# Fitting a minibinder to the helical face of ribonuclease 3

A tyrosine stands at one side of a hydrophobic patch on the RNase III domain of Acinetobacter baumannii ribonuclease 3. An 89-residue minibinder lays its first helix along this patch, with its second and third helices on the flanks. All structures and binding outcomes here are model predictions, not measurements.

Target sequence: DPRLLSRIGYQFKQPELLQLALTHRSVSHKYNYERLEFLGDSLLGMIIANYLYHAYPHENEGRLTRMRATLVRQEALGKIATDLQLSRCLILSTGELKSGGHHRESILADTVEAIIGAIYLDSS

Starting binder: MDDEDEVSRILIFIIFGAIGAMGLRRSDEAQLENRLKFRDRLEKKAKKLLESDSVDKDSKKLVKVVLKTNISLKKKIRRLKEEKEEKKR

In silico complex, binder last:
């Protein structure tokens, strides 16, 4: 965990938020990353839109929307998860782990969004 | 890894810092120093992307905004460190 915090560039005051962001529903249907992912998805979209708005003042809304979609697509978030080495940090059930869940791009991308949500809550 | 992927990665890590900026006043000196070191590495990467021939002009406009945000975050961190040093006197 200390190495993960260094790779993220953010030091959690409430380590349980990071643990929740790393927990797949296969472990607990009630306490998992999905609500943090919901929050993080909205935050990511808003912040990226703000950067695109200022970087490209002459581009129309349709172009900005396409740029945002490219920057936050599952493949892009999956590559970020690789940079963070999230596969070894995920909390999965034994069955999900045996089926390769720790390498599943969708889970890894969801986790990046959940970490964003966790940072927001921890820093508020 | 191509340079366009690196643009996206830098943006996401700047977003982590921007979101976390609300908690900076509660950070101790070690935490502030670690955040400065991370921001220095991101700044170096961003400057390399601006010099790269493989990053198109539109992507460089985004990198410039991201770099400006990172510089602003570093200034905030330094001011908080100065405030903590002054309180120790």
């Amino acid at each position: 965990d200390p190495r993960l915090l260094s790779r993220i560039g953010y030091q959690f005051k409430q380590p349980e938020l990071l643990q929740l962001a790393l927990t797949h529903r296969s472990v607990s249907h009630k306490y998992n990353y999905e609500r943090l992912e919901f929050l993080g998805d909205s935050l990511l979209g808003m912040i990226i839109a703000n950067y695109l708005y200022h970087a490209y003042p002459h581009e129309n809304e349709g172009r900005l929307t396409r740029m945002r979609a490219t920057l936050v697509r599952q493949e892009a978030l999956g590559k970020i998860a690789t940079d963070l080495q999230l596969s070894r940090c995920l909390i999965l059930s034994t069955g999900e782990l045996k089926s390769g869940g720790h390498h599943r791009e969708s889970i890894l991308a969801d986790t990046v969004e959940a970490i964003i949500g966790a940072i927001y809550l921890d820093s508020s | 890894m191509d340079d366009e992927d690196e643009v996206s990665r830098i943006l996401i890590f700047i977003i982590f810092g921007a979101i976390g900026a609300m908690g900076l006043r509660r950070s101790d000196e070690a935490q502030l120093e670690n955040r400065l070191k991370f921001r220095d590495r991101l700044e170096k990467k961003a400057k390399k992307l601006l010099e790269s021939d493989s990053v198109d002009k539109d992507s460089k406009k985004l990198v410039k905004v991201v770099l400006k945000t990172n510089i602003s975050l570093k200034k905030k961190i330094r001011r908080l460190k100065e405030e903590k040093e002054e309180k120790k006197r």

Substitutions always belong to the binder. Each round starts from the best design so far and is compared with it.

## Helix 1 and its flanks

Round 1 tries G20A/R26L/F38D, and predicted binding drops steeply. The model cannot place the variant reliably. In the starting design, G20 grazes the target, loop residue R26 hydrogen-bonds with target K13 and D122, and F38 of helix 2 rests on target I8 and G9. Putting a charge on that hydrophobic contact may be costly, but the three effects cannot be separated.

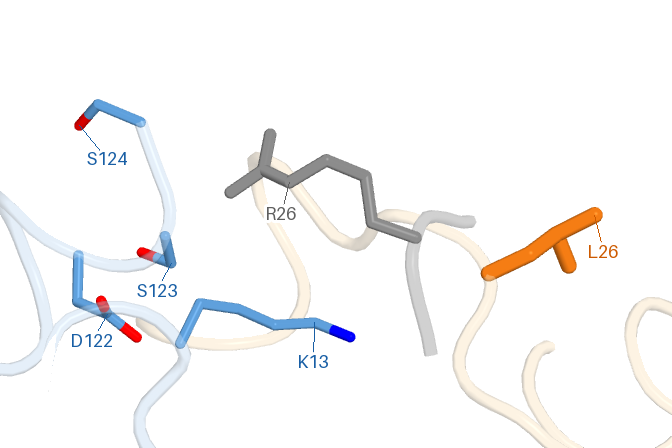
R26L, overlaid on the earlier pose near target K13, D122, S123 and S124, with the old side chain gray, the new one orange and target residues blue. In every panel, a dashed line is a polar contact in that particular model; the description keeps to bonds found in a majority of the models.

In round 2, L11F weakens predicted binding. The phenylalanine meets the same target residues as the leucine, I48, Y51 and L71. Although binder I15 gains target L44, binder L62 loses target Y51, L52 and A55, suggesting that the bulkier ring crowds helix 3.

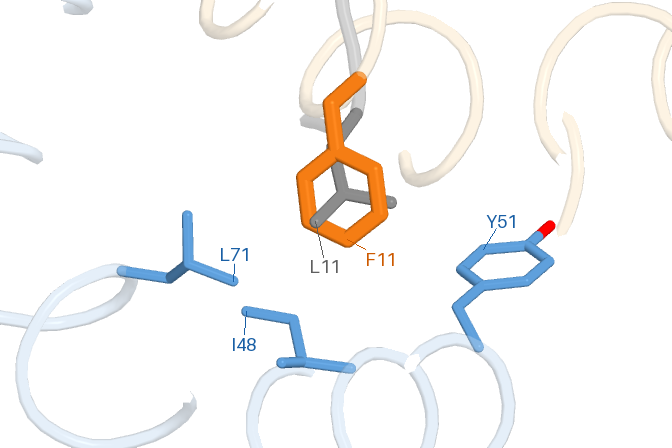
L11F beside target I48, Y51 and L71.

Were the binder to take on G23Q/D58I/V65Y, as in round 3, the expected result would be a loss of binding. On helix 3, I58 adds packing against target Y56, and Y65 reaches target H54. At the end of helix 1, however, Q23 lacks the glycine's backbone hydrogen bond to target S123. That loss may outweigh the added packing.

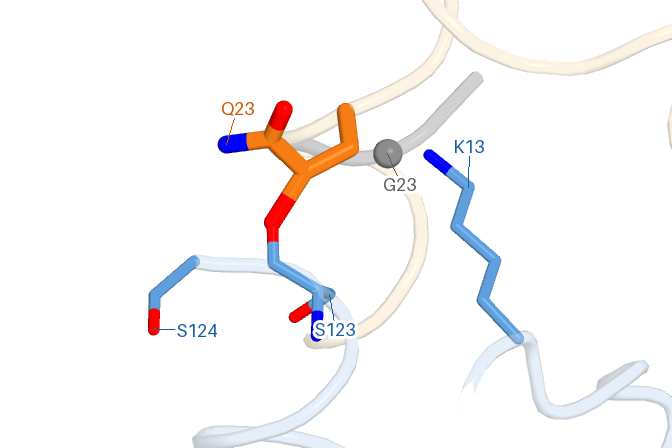
G23Q near target K13, S123 and S124.

In terms of predicted binding, round 4's I19V/F38L is a large step backward. No trustworthy complex emerges. Both substitutions shrink hydrophobic side chains, I19 lying against target I47, I119 and Y120, and F38 against target I8 and G9. This round alone cannot say which matters.

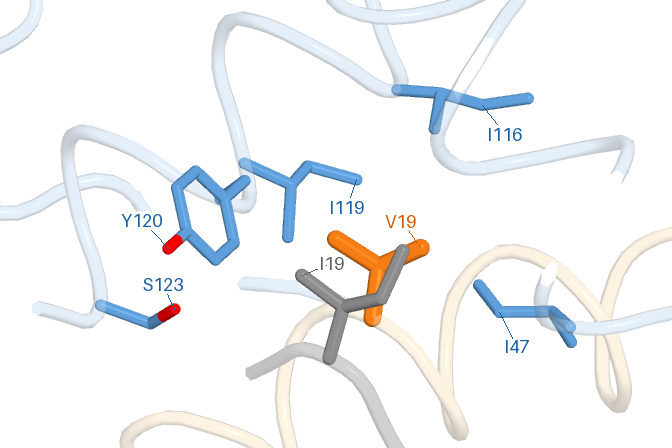
I19V among target I47, I116, I119, Y120 and S123.

As for L11H/I14T/I15L in round 5, the binder is predicted to bind far worse. Its position on the target becomes uncertain. L11 and I15 had covered target I47, I48, Y51 and L71 between them, while I14 only brushed Y51. More polar side chains at 11 and 14 plausibly suit this greasy surface poorly, though the reshaped residue 15 may contribute.

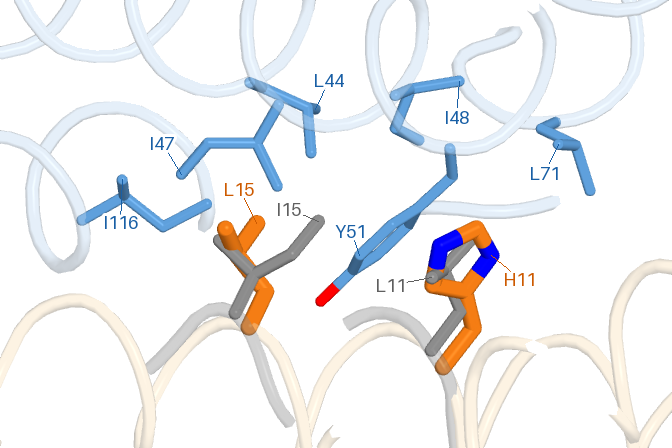
I15L and L11H among target L44, I47, I48, Y51, L71 and I116.

## Helices 2 and 3

In round 6, the N34T/T69L variant's computed affinity declines sharply. The model finds no dependable binding arrangement. N34 of helix 2 had scarcely reached target Q11, and T69 of helix 3 had leaned on target Y51. These modest contacts do not explain so large a loss.

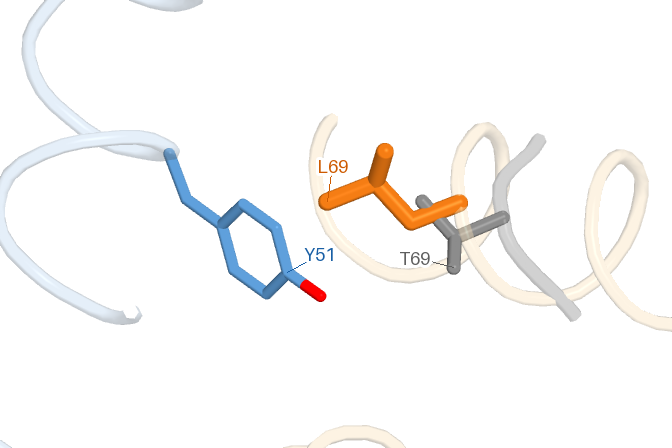
T69L beside target Y51.

Round 7 tries E51S, and modelled binding holds about steady. This helix 2 position makes no lasting target contact as either glutamate or serine. Helix 3 picks up some packing, but the substitution is not kept.

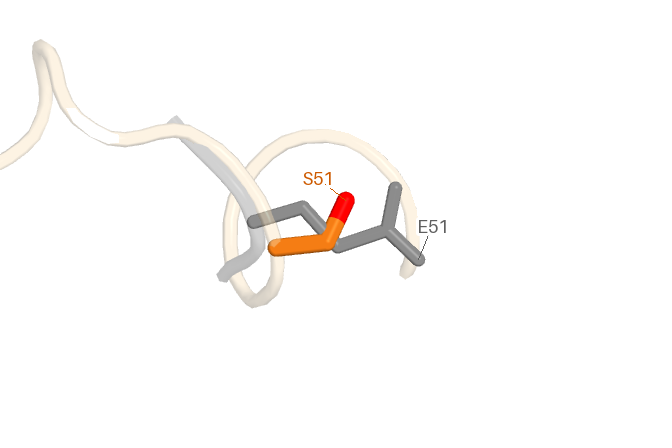
E51S, with no target residue close enough to draw.

## The end of helix 1 and the helix 3 flank

In round 8, M22R improves predicted binding. Methionine had touched only target S123. Arginine lies along target Y120, S123 and S124, hydrogen-bonding to S123 and the backbone of Y120. Its long stem and polar tip appear to suit this edge of the patch, even though binder G23 loses its bond to S123. M22R is carried forward.

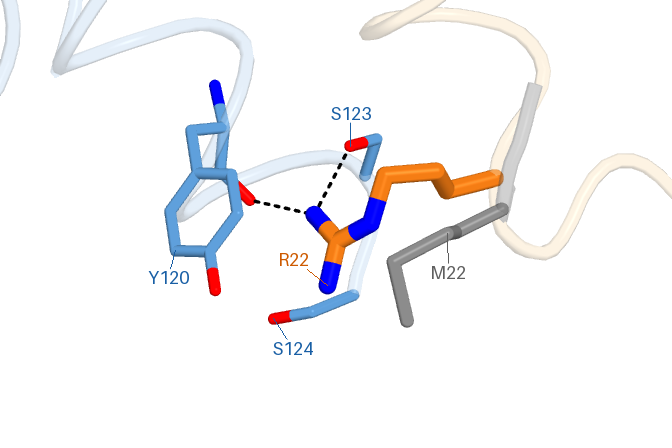
M22R against target Y120, S123 and S124.

With R22I/R35K/L62V, round 9 yields a large predicted loss of binding. The variant cannot be positioned with confidence. Isoleucine cannot supply R22's side-chain hydrogen bonds, lysine alters a residue resting on target Y10, and valine shortens one touching target Y51, L52, Y56 and L71. Any of these could contribute.

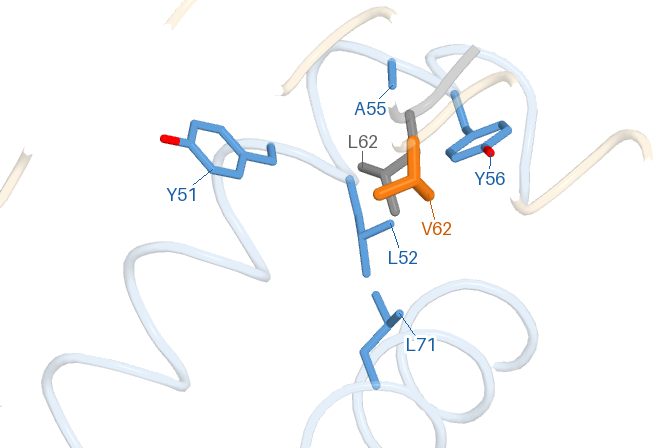
L62V near target Y51, L52, A55, Y56 and L71.

For modelled binding, round 10's I15R/D58F/V65H is a major setback. F58 extends to target E59, R63 and M67, and H65 keeps the valine's partners. R15 hydrogen-bonds to the backbone of target I47 but gives up the isoleucine's packing on target I48. A charge within the hydrophobic patch is a likely cause, though it is not tested alone.

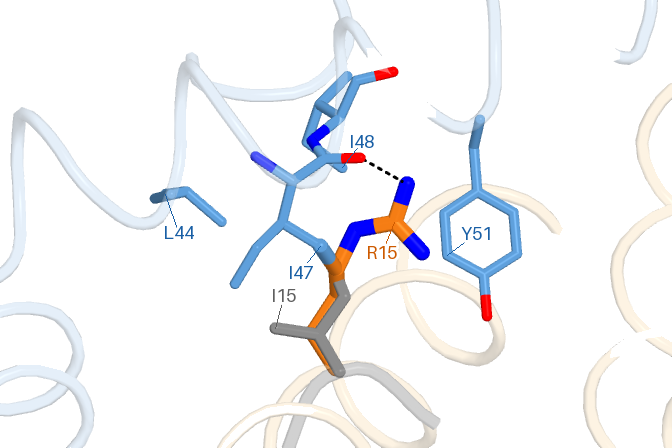
I15R among target L44, I47, I48 and Y51.

## Along the face of helix 1

As for R9F in round 11, the binder is expected to bind worse. Arginine both packs against target D83 and forms a salt bridge with it. Phenylalanine retains only the packing, so the missing charge pair probably accounts for the decline.

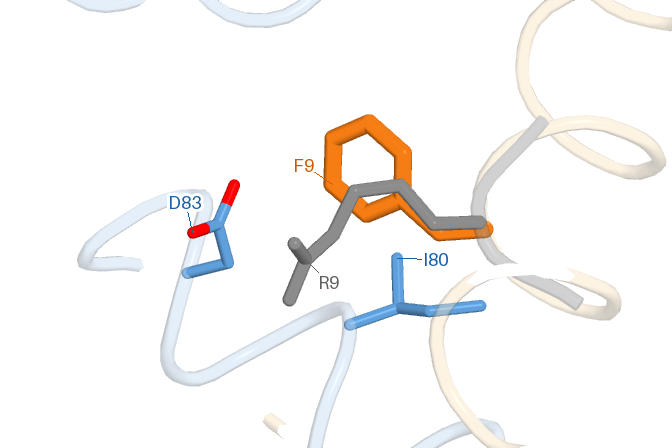
R9F near target I80 and D83.

In round 12, the I12M/F16M variant's computed affinity improves on the best design so far. Where I12 touched only target I80, M12 also reaches L44 and L77. M16 keeps target I116 and I119 while releasing I8 and L84. Flexible, unbranched methionines may fit this surface better as a pair, and both are kept.

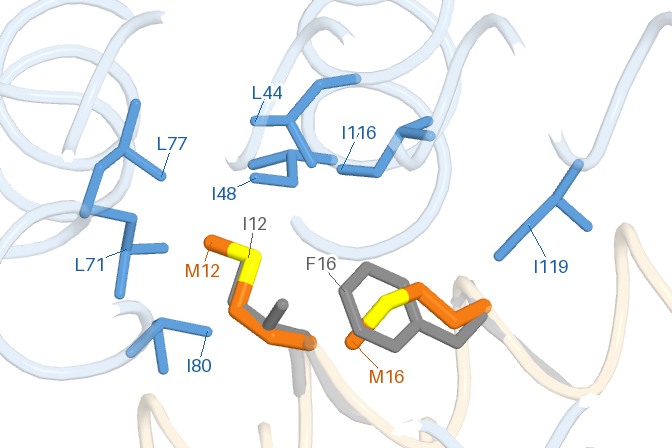
F16M and I12M among target L44, I48, L71, L77, I80, I116 and I119.

Round 13 tries S8L/I19V/T69E, and predicted binding rises. Serine had hardly met the target, whereas L8 packs on its A76, K79 and I80, a plausible source of the gain. V19 loses target I47 but holds I119, Y120 and the backbone bond to S123. E69 stays against target Y51 without the threonine's hydrogen bond. All three are adopted. Since valine is tolerated here, round 4's loss may reflect F38L or the different surrounding sequence.

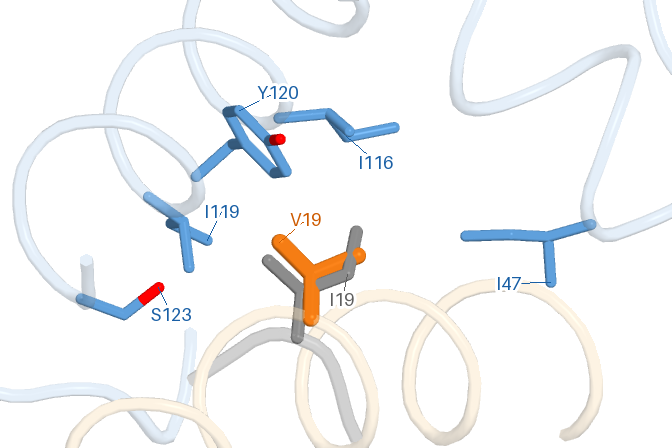
I19V with target I47, I116, I119, Y120 and S123.

In round 14, F13L/Q31T/K61A strengthens modelled binding. Residue 13 trades target L84 for I8, residue 31 remains marginal near target Q11, and A61 touches target Y56 as the lysine did. Binder R35 gains hydrogen bonds to target Q11 and the G9 backbone, and binder M1 meets target D83. Helix 2 may be better seated, but no single substitution can be credited. All three are retained.

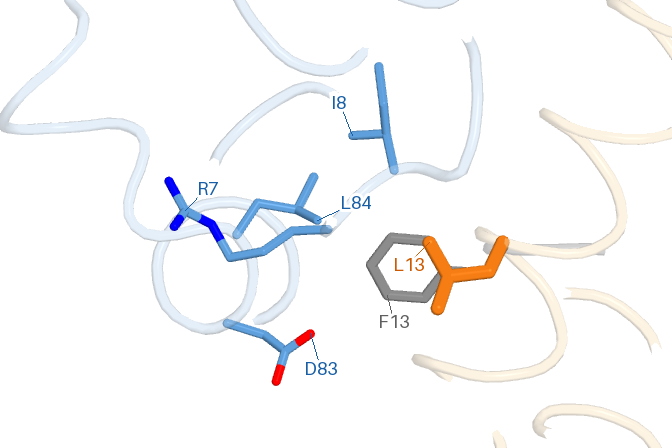
F13L near target R7, I8, D83 and L84.

Were the binder to accept G20D, as in round 15, predicted binding would fall substantially. Glycine sits close to target Y10, I119 and S123. Aspartate packs on Y10, but binder R22 loses target S123 and binder D5 loses packing on target K79. There seems to be little room for a side chain here, a reading consistent with G20A in round 1.

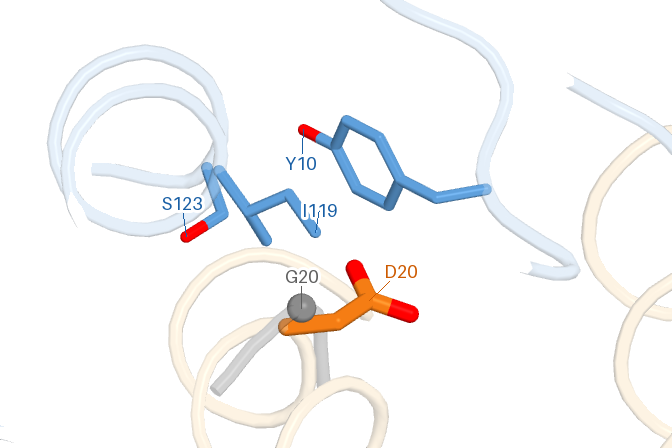
G20D among target Y10, I119 and S123.

In terms of predicted binding, round 16's M1H is neither a gain nor a loss. Histidine drops the terminal methionine's contact with target D83, and binder R35 loses its bond to target G9. Neither appears essential, and M1 stays.

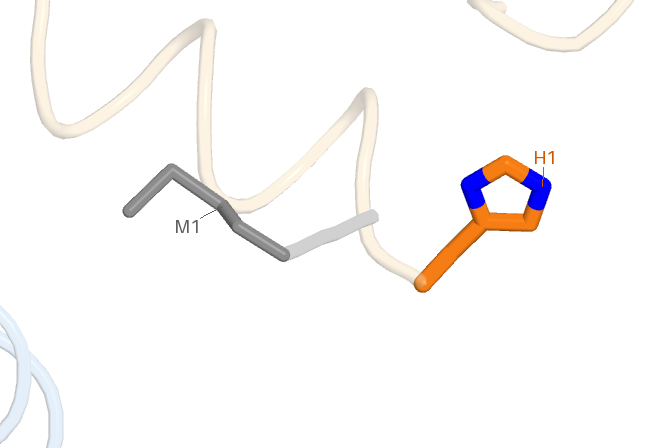
M1H, with the old binder overlaid on the new pose and no target residue close enough to draw.

## The whole interface

The best design is that of round 14, carrying S8L/I12M/F13L/F16M/I19V/M22R/Q31T/K61A/T69E. It is predicted to bind far better than the starting design, and its interface is modelled with confidence.

Final binder: MDDEDEVLRILMLIIMGAVGARGLRRSDEATLENRLKFRDRLEKKAKKLLESDSVDKDSKALVKVVLKENISLKKKIRRLKEEKEEKKR

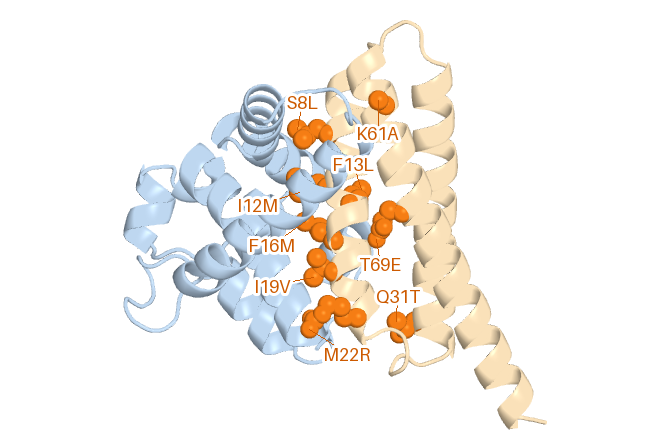
The final complex, with the target pale blue, the binder pale orange and side chains that differ from the start as orange spheres.

The predictions favor a nonaromatic hydrophobic face on helix 1. Binder L8, L11, M12, L13, I15, M16 and V19 cover the target surface that includes I8, L44, I47, I48, Y51, I80, I116 and I119. Polar contacts secure both ends: binder D5 and R9 pair with target K79 and D83, while R22 hydrogen-bonds with target Y120 and S123. On the flanks, the favored design keeps binder R35 and F38 against the target stretch from R7 to Q11, and gathers L62, V65, V66 and E69 around target Y51.

Single substitutions argue against an aromatic ring at binder position 9 or 11 and against aspartate in place of G20. With less certainty, because the changes came in groups, the predictions also discourage polar side chains at 11 and 15 and the replacement of G23 or F38.